# Fitting a minibinder to the basic surface of ribosomal protein bL17

This site on large ribosomal subunit protein bL17 from Pelobacter propionicus mixes nonpolar side chains with many arginines and lysines, spread over several helices and an extended loop. The chemical problem is to cover the nonpolar surface while compensating the charges and backbone groups that lose contact with water.

Target sequence: MRHLKSGRRLGRKTSHREAMFRNMVTSLFAHEKITTTDAKAKEIRSVAEKMITLGKRGDLHSTRIAAAFIREKSVVTKLFSTIAPRYKERAGGYTRIIKVGSRNGDAAPMSIIELVEEEFTPKASRA

Starting binder, 93 residues: SDEYDDFYTLLLILYVAYKDKKDVKFLEKAAEYFTAPMSTKRLERFRDYVLGQIEDLEEEIKENGADEEDEMNLKIFKLLYGILEKILKKRAQ

In silico complex, binder last:
């Protein structure tokens, strides 16, 4: 392939990024909201929403994939038994990111990422 | 782009699925699960994205030598590439 597009690379420091994503996604499902940098909130949102989609499917294979990522069994159970059923009628948009200012020291932009807890409405809103 | 952010996320999830279990059949099933809703064109772009990861890592290894993580990562990416090729061949049949 001559002109392969360069996307983000998983690269050589995969173990460090893996650990970060595991910890943050596990914490998000355990506590249903976390505060982090805006950049990290955006990165984990994609993983978190795929995990909720696994939970909505609910079969054994989906559980095994989620358990490979979320090492805490109680959090996997919560994802499949409590969190995912909330979104049975929703096609996406399971999380929201709320900007909350800057961190002291390095002035990094900070956000809350949280699970959406609004009840389903019959006239589906896309926003 | 949003598509390549999605590819990065899928690669991470599939990488983790293989790394923890060291089970090719589990990786195959996970890859089939996530690629099933993709159009053939999008699946081809995901395969090409994974090939790019392989080529980038091979260049790093050529310049600096490989450590154990590099070798494991390259193995996982090549396994996934082969699985995606098989899925694409099935679609062509």
């Amino acid at each position: 392939m001559r002109h392969l597009k360069s996307g983000r690379r998983l690269g050589r420091k995969t173990s460090h990024r893996e650990a970060m994503f595991r910890n943050m996604v596990t914490s998000l499902f355990a506590h249903e909201k976390i505060t982090t940098t805006d950049a990290k909130a955006k990165e984990i949102r994609s993983v978190a929403e795929k995990m909720i989609t696994l939970g909505k499917r609910g079969d054994l294979h989906s559980t095994r994939i989620a358990a490979a990522f979320i090492r805490e069994k109680s959090v996997v159970t919560k994802l499949f038994s409590t969190i995912a059923p909330r979104y049975k009628e929703r096609a996406g948009g399971y999380t929201r990111i709320i900007k909350v200012g800057s961190r002291n020291g390095d002035a990094a932009p900070m956000s809350i990422i949280e699970l959406v807890e609004e009840e389903f409405t019959p006239k589906a809103s896309r926003a | 782009s949003d598509e390549y952010d999605d590819f990065y996320t899928l690669l991470l999830i599939l990488y983790v699925a293989y790394k923890d279990k060291k089970d090719v059949k589990f990786l195959e099933k996970a890859a089939e699960y996530f690629t099933a809703p993709m159009s053939t064109k999008r699946l081809e772009r995901f395969r090409d994205y994974v090939l790019g990861q392989i080529e980038d890592l091979e260049e790093e290894i050529k310049e600096n030598g490989a450590d154990e993580e590099d070798e494991m990562n390259l193995k996982i990416f090549k396994l996934l590439y082969g699985i995606l090729e098989k899925i694409l061949k099935k679609r062509a049949q």

All structures and binding outcomes described here came from a structure prediction model and were not measured. Each mutant was compared with the parent, meaning the best design up to that point. Residues of bL17 are marked "target", and all others belong to the binder.

## Y4E

Y4, early in helix 1, only grazed target K5. Glutamate left predicted affinity about the same, and the parent was kept. E4 lay against target G7 and formed a salt bridge with target R9, but Y8 and T9 lost their hydrogen bonds to target R17 and S46. These changes may have offset each other.

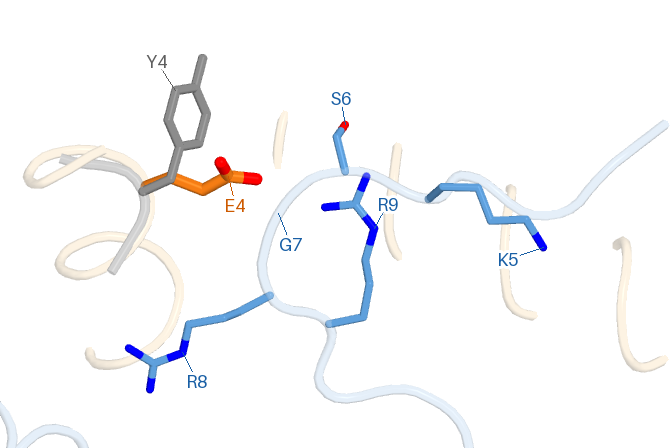
Y4E beside target K5 through R9, with the old side chain gray, the new one orange and target residues blue. Throughout, dashed lines are the polar contacts of just the one model drawn; the text follows the consensus of the predictions, so the two can differ.

## L12I and D20Q

In helix 1, L12 rested among target L10, F21 and F69, while D20 formed salt bridges with target R22 and R71 close to the like charge of target E18. The double mutant was predicted to bind more weakly and was set aside.

The binder adopted a different pose, with I12 against target A67, K73 and V76, and Q20 hydrogen bonded to the backbone of target F80. Isoleucine branches closer to the backbone than leucine and may have fitted the original patch poorly, although this mutant did not separate the two mutations.

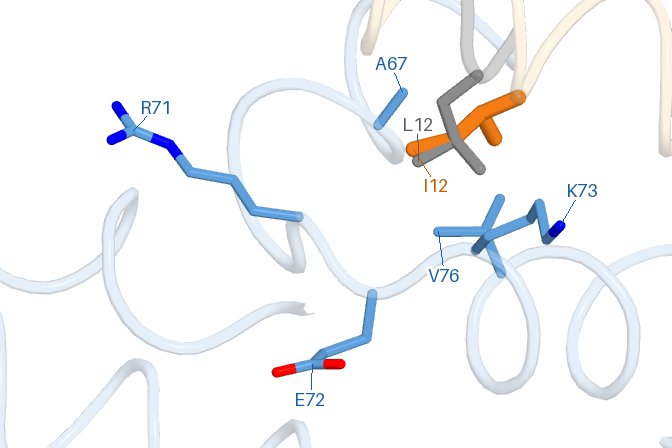
L12I near target A67, K73 and V76, with the parent laid onto the new pose.

## D20Q and F77L

D20Q again removed the charge near target E18, R22 and R71, this time alongside a mutation of F77, which touched target L10 from helix 4. The result was a slight predicted gain, and both mutations were carried forward.

Q20 lay against target R22 and A68, and L77 still reached target L10. Relief of repulsion from target E18 may have compensated for the lost salt bridges, but neither mutation can be credited alone. The tolerance of Q20 here points toward L12I as the likelier problem in the previous mutant.

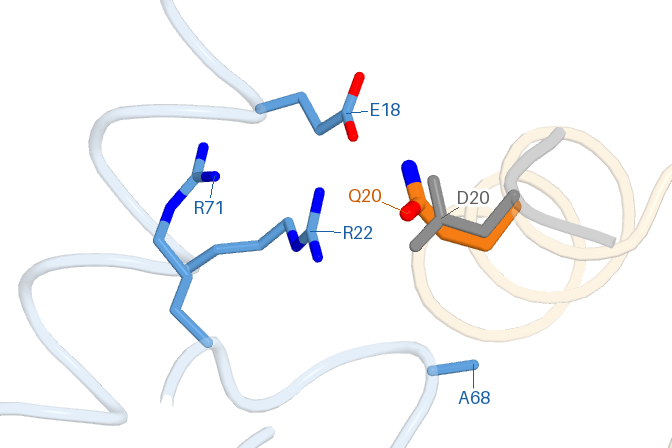
D20Q among target E18, R22, A68 and R71.

## Y15M

Y15 in helix 1 contacted target L10 and E18. With methionine, predicted affinity was higher, and this mutant became the parent. M15 touched only target L10, while Y8 regained contact with that leucine and I13 reached target V47. A flexible nonpolar chain probably let the helix settle more easily than tyrosine did, even though D5 lost its salt bridge to target R8.

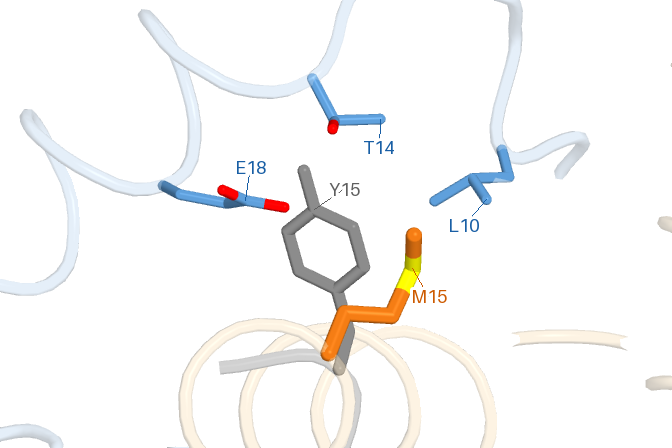
Y15M beside target L10, T14 and E18.

## Y8L and F26Y

Y8 in helix 1 lay along target R8 and L10 and hydrogen bonded to target R17. F26 in helix 2 covered target H61, R64, I65 and A68. Mutating both brought a large predicted loss, so the parent stayed.

The pose shifted, placing L8 against target F21 and E43 and leaving Y26 with only target H61. Leucine cannot supply tyrosine's hydrogen bond, and a hydroxyl at position 26 may be awkward to bury. Either change, or both, could have been responsible.

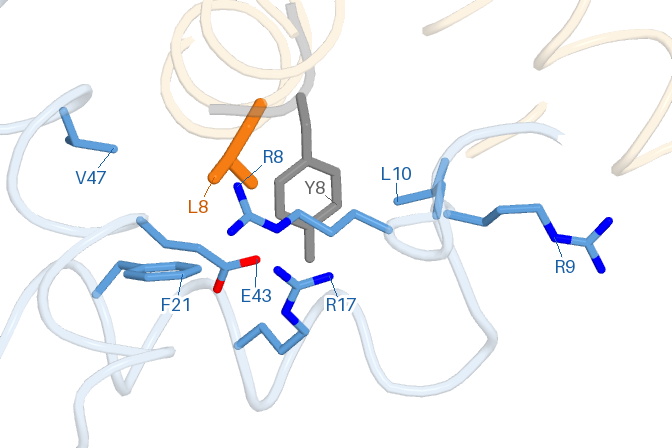
Y8L with surrounding target residues including R8, L10, R17, F21 and E43.

## Y33L and E69Y

Y33 in helix 2 spanned target R57, H61, S62 and I65 and hydrogen bonded to target D59. E69 in helix 4 touched target K13 and hydrogen bonded to the backbone of target T14 and S15, as well as to that serine's side chain. This mutant was predicted to bind far more weakly and was dropped. The model could not place the binder reliably, so there were no trustworthy new contacts to explain the loss.

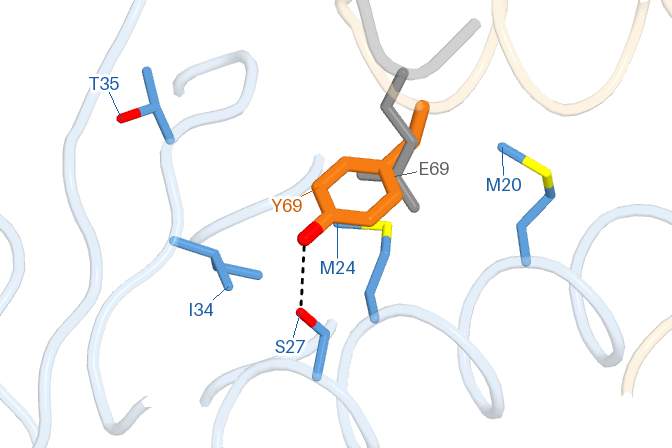
E69Y near target M20, M24, S27, I34 and T35, with the parent laid onto the new pose.

## K29I

K29 in helix 2 leaned against target H61. Isoleucine gave slightly higher predicted affinity and was retained. I29 touched the same histidine, so the contacts did not explain the difference. One possibility is that it helped to remove a positive charge facing an already basic target.

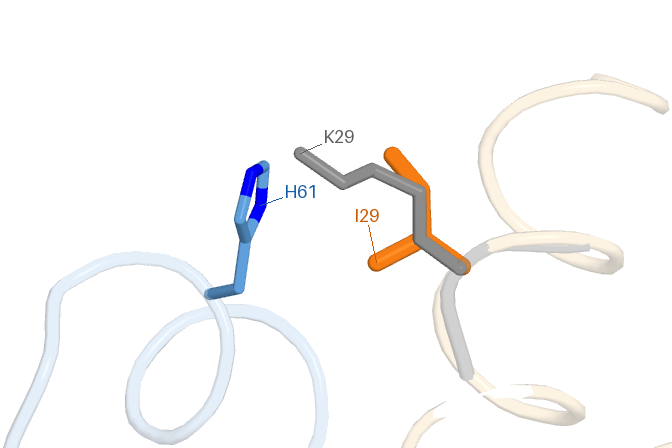
K29I next to target H61.

## M15F

The parent's M15 contacted target L10. Phenylalanine made little difference to predicted binding, and methionine remained. F15 kept the leucine contact and added target T14, while L11 lost touch with target L10. The position evidently had room for a ring, which suggests that tyrosine's earlier disadvantage came from its hydroxyl more than its size.

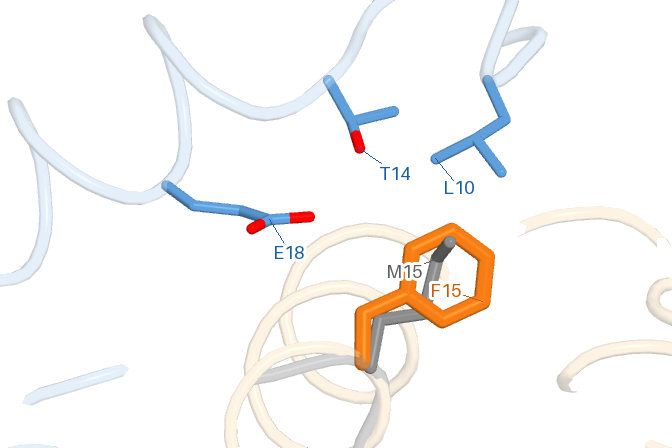
M15F beside target L10, T14 and E18.

## M15S

Serine replaced the same methionine that rested on target L10. Predicted affinity was lower, and M15 was kept. S15 hydrogen bonded to target E18 but no longer reached the leucine. Taken together, the variants suggest that position 15 did best with a sizeable nonpolar side chain, and that a new hydrogen bond did not make up for losing it.

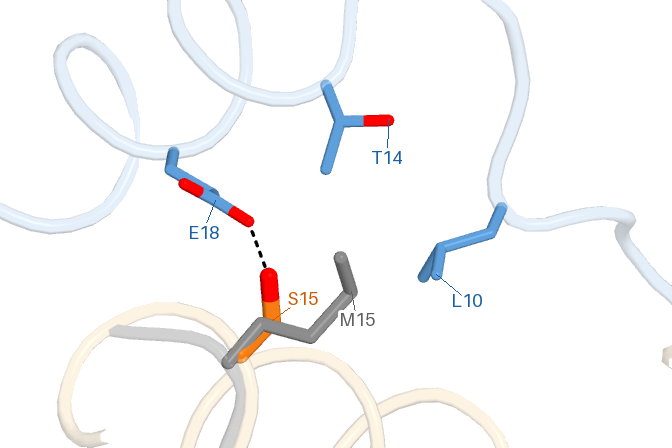
M15S beside target L10, T14 and E18.

## F34L

F34 in helix 2 touched target K50, L54 and I65. The leucine mutant was predicted to bind about as tightly as the parent and was not adopted. L34 retained only target L54, while E55, D56 and E59 gained salt bridges to target R2. Covering target L54 may have been enough, or the new ion pairs may have masked a small cost.

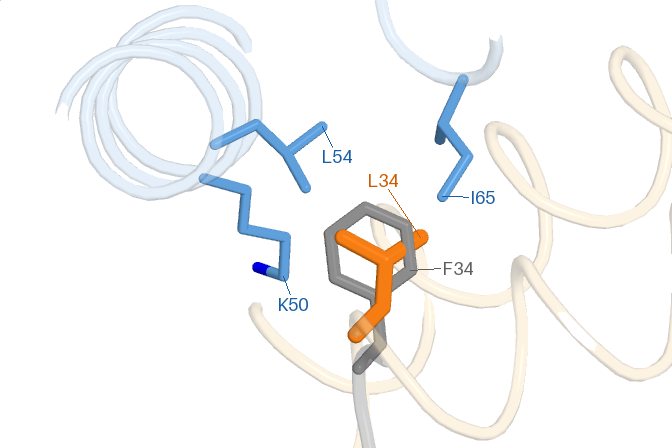
F34L facing target K50, L54 and I65.

## E69Y

E69, which touched target K13 and hydrogen bonded to target T14 and S15, was now mutated alone. A large predicted loss followed, and glutamate stayed. The pose shifted, and Y69 rested against target S15 without the former hydrogen bonds.

Target S15 lies at the start of a helix, where free backbone NH groups commonly welcome a carboxylate. Tyrosine probably could not reproduce this cap. E69Y alone could thus account for the loss seen with Y33L, leaving that mutation's own effect unknown.

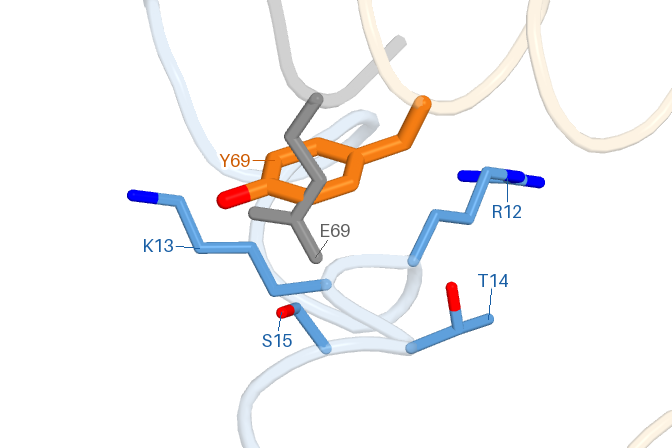
E69Y beside target R12, K13, T14 and S15.

## L10W and D70Q

The binder's L10 in helix 1 touched target K50, and D70 in helix 4 formed salt bridges with target R12 and K13. The mutant was predicted to bind more weakly, and neither mutation was kept. W10 still contacted target K50, whereas Q70 only brushed target R12. The lost charge pairing is a plausible cause, but a penalty from the bulky tryptophan cannot be excluded.

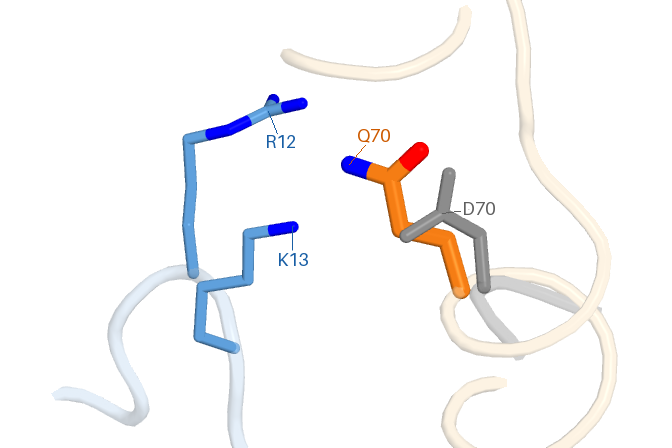
D70Q near target R12 and K13.

## V16D

V16 in helix 1 sat between target E18, R22 and F69. Aspartate lowered predicted affinity and was rejected. D16 still touched target F69 and gained salt bridges to target R22 and R71, but it also brought a negative charge close to target E18. That repulsion and the cost of stripping water from a carboxylate probably outweighed the new pairing.

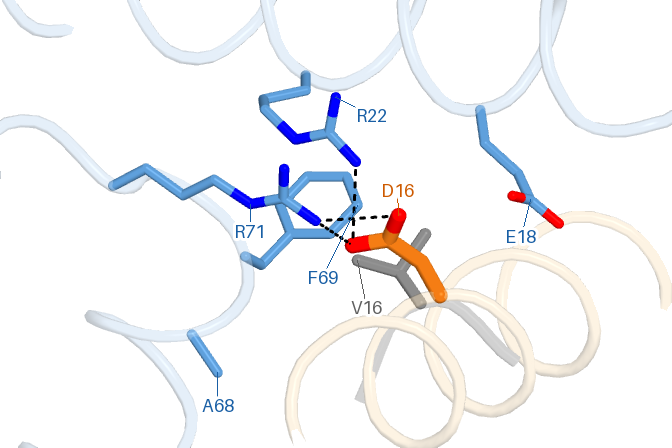
V16D among target E18, R22, A68, F69 and R71.

## Y33S

Y33 covered target R57, H61, S62 and I65 while hydrogen bonding to target D59. Shortening it to serine produced a predicted loss, so tyrosine was retained. S33 made only a hydrogen bond to target R57. The small side chain apparently could not replace the ring's broad coverage and its reach to target D59.

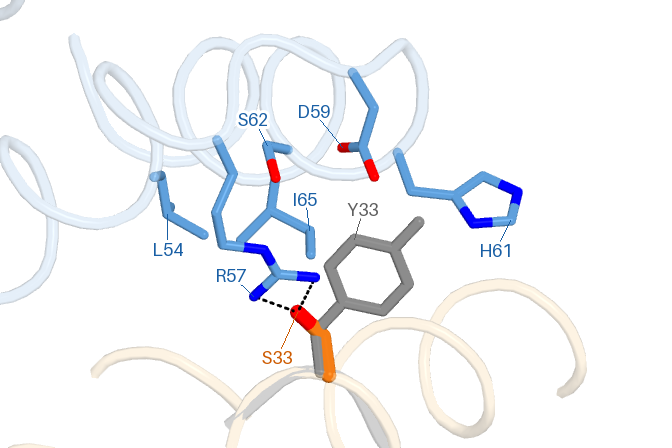
Y33S with target L54, R57, D59, H61, S62 and I65.

## E60W

E60 in helix 3 lay against target R12. With tryptophan, predicted affinity was essentially unchanged, and the parent stood. W60 touched the same arginine, while the backbone hydrogen bond from G65 to that residue disappeared. E60 had made no salt bridge there, which may explain why its charge was dispensable.

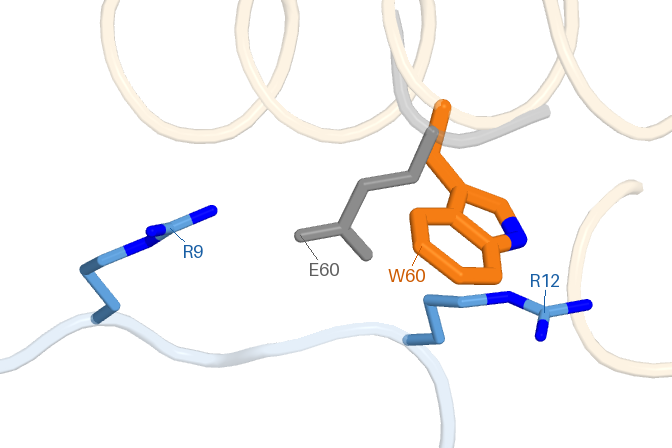
E60W near target R9 and R12.

## Y15M, D20Q, K29I and F77L together

The best design carried these four mutations. It was predicted to bind far more tightly than the starting binder, and its interface was modelled with confidence.

Final sequence: SDEYDDFYTLLLILMVAYKQKKDVKFLEIAAEYFTAPMSTKRLERFRDYVLGQIEDLEEEIKENGADEEDEMNLKILKLLYGILEKILKKRAQ

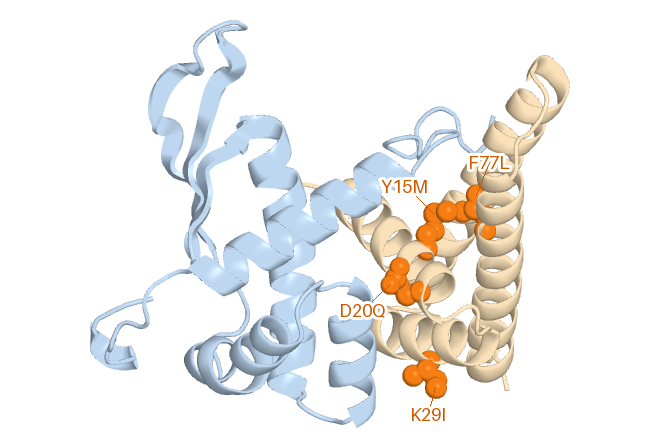
The final complex, with the target pale blue, the binder pale orange and the side chains that differ from the start as orange spheres.

## What this target wants from a binder

The predictions favored a nonpolar center on helix 1. L12, I13 and V16 covered the surface around target F21, V47, M51 and F69, while Y8, L11 and M15 joined L77 of helix 4 around target L10. Methionine or phenylalanine suited position 15, and neutral glutamine was accommodated at position 20. On helix 2, F26 and Y33 covered the region around target I65, and isoleucine was slightly preferred to lysine at position 29.

Along the target's loop and the adjoining helix start, the favored design used acidic side chains. The clearest case was E69, hydrogen bonded to target T14 and S15. Support for D70 beside target R12 and K13 was less direct because it came from a paired mutation, as did the support for Y8, L12 and F26. Positions 4, 34 and 60 each tolerated the one substitution tried.

The predictions argued against tyrosine at position 69, serine at 15 or 33, and aspartate at 16. Even on this basic target, new salt bridges or hydrogen bonds did not raise predicted affinity when they came at the expense of a well-placed nonpolar side chain.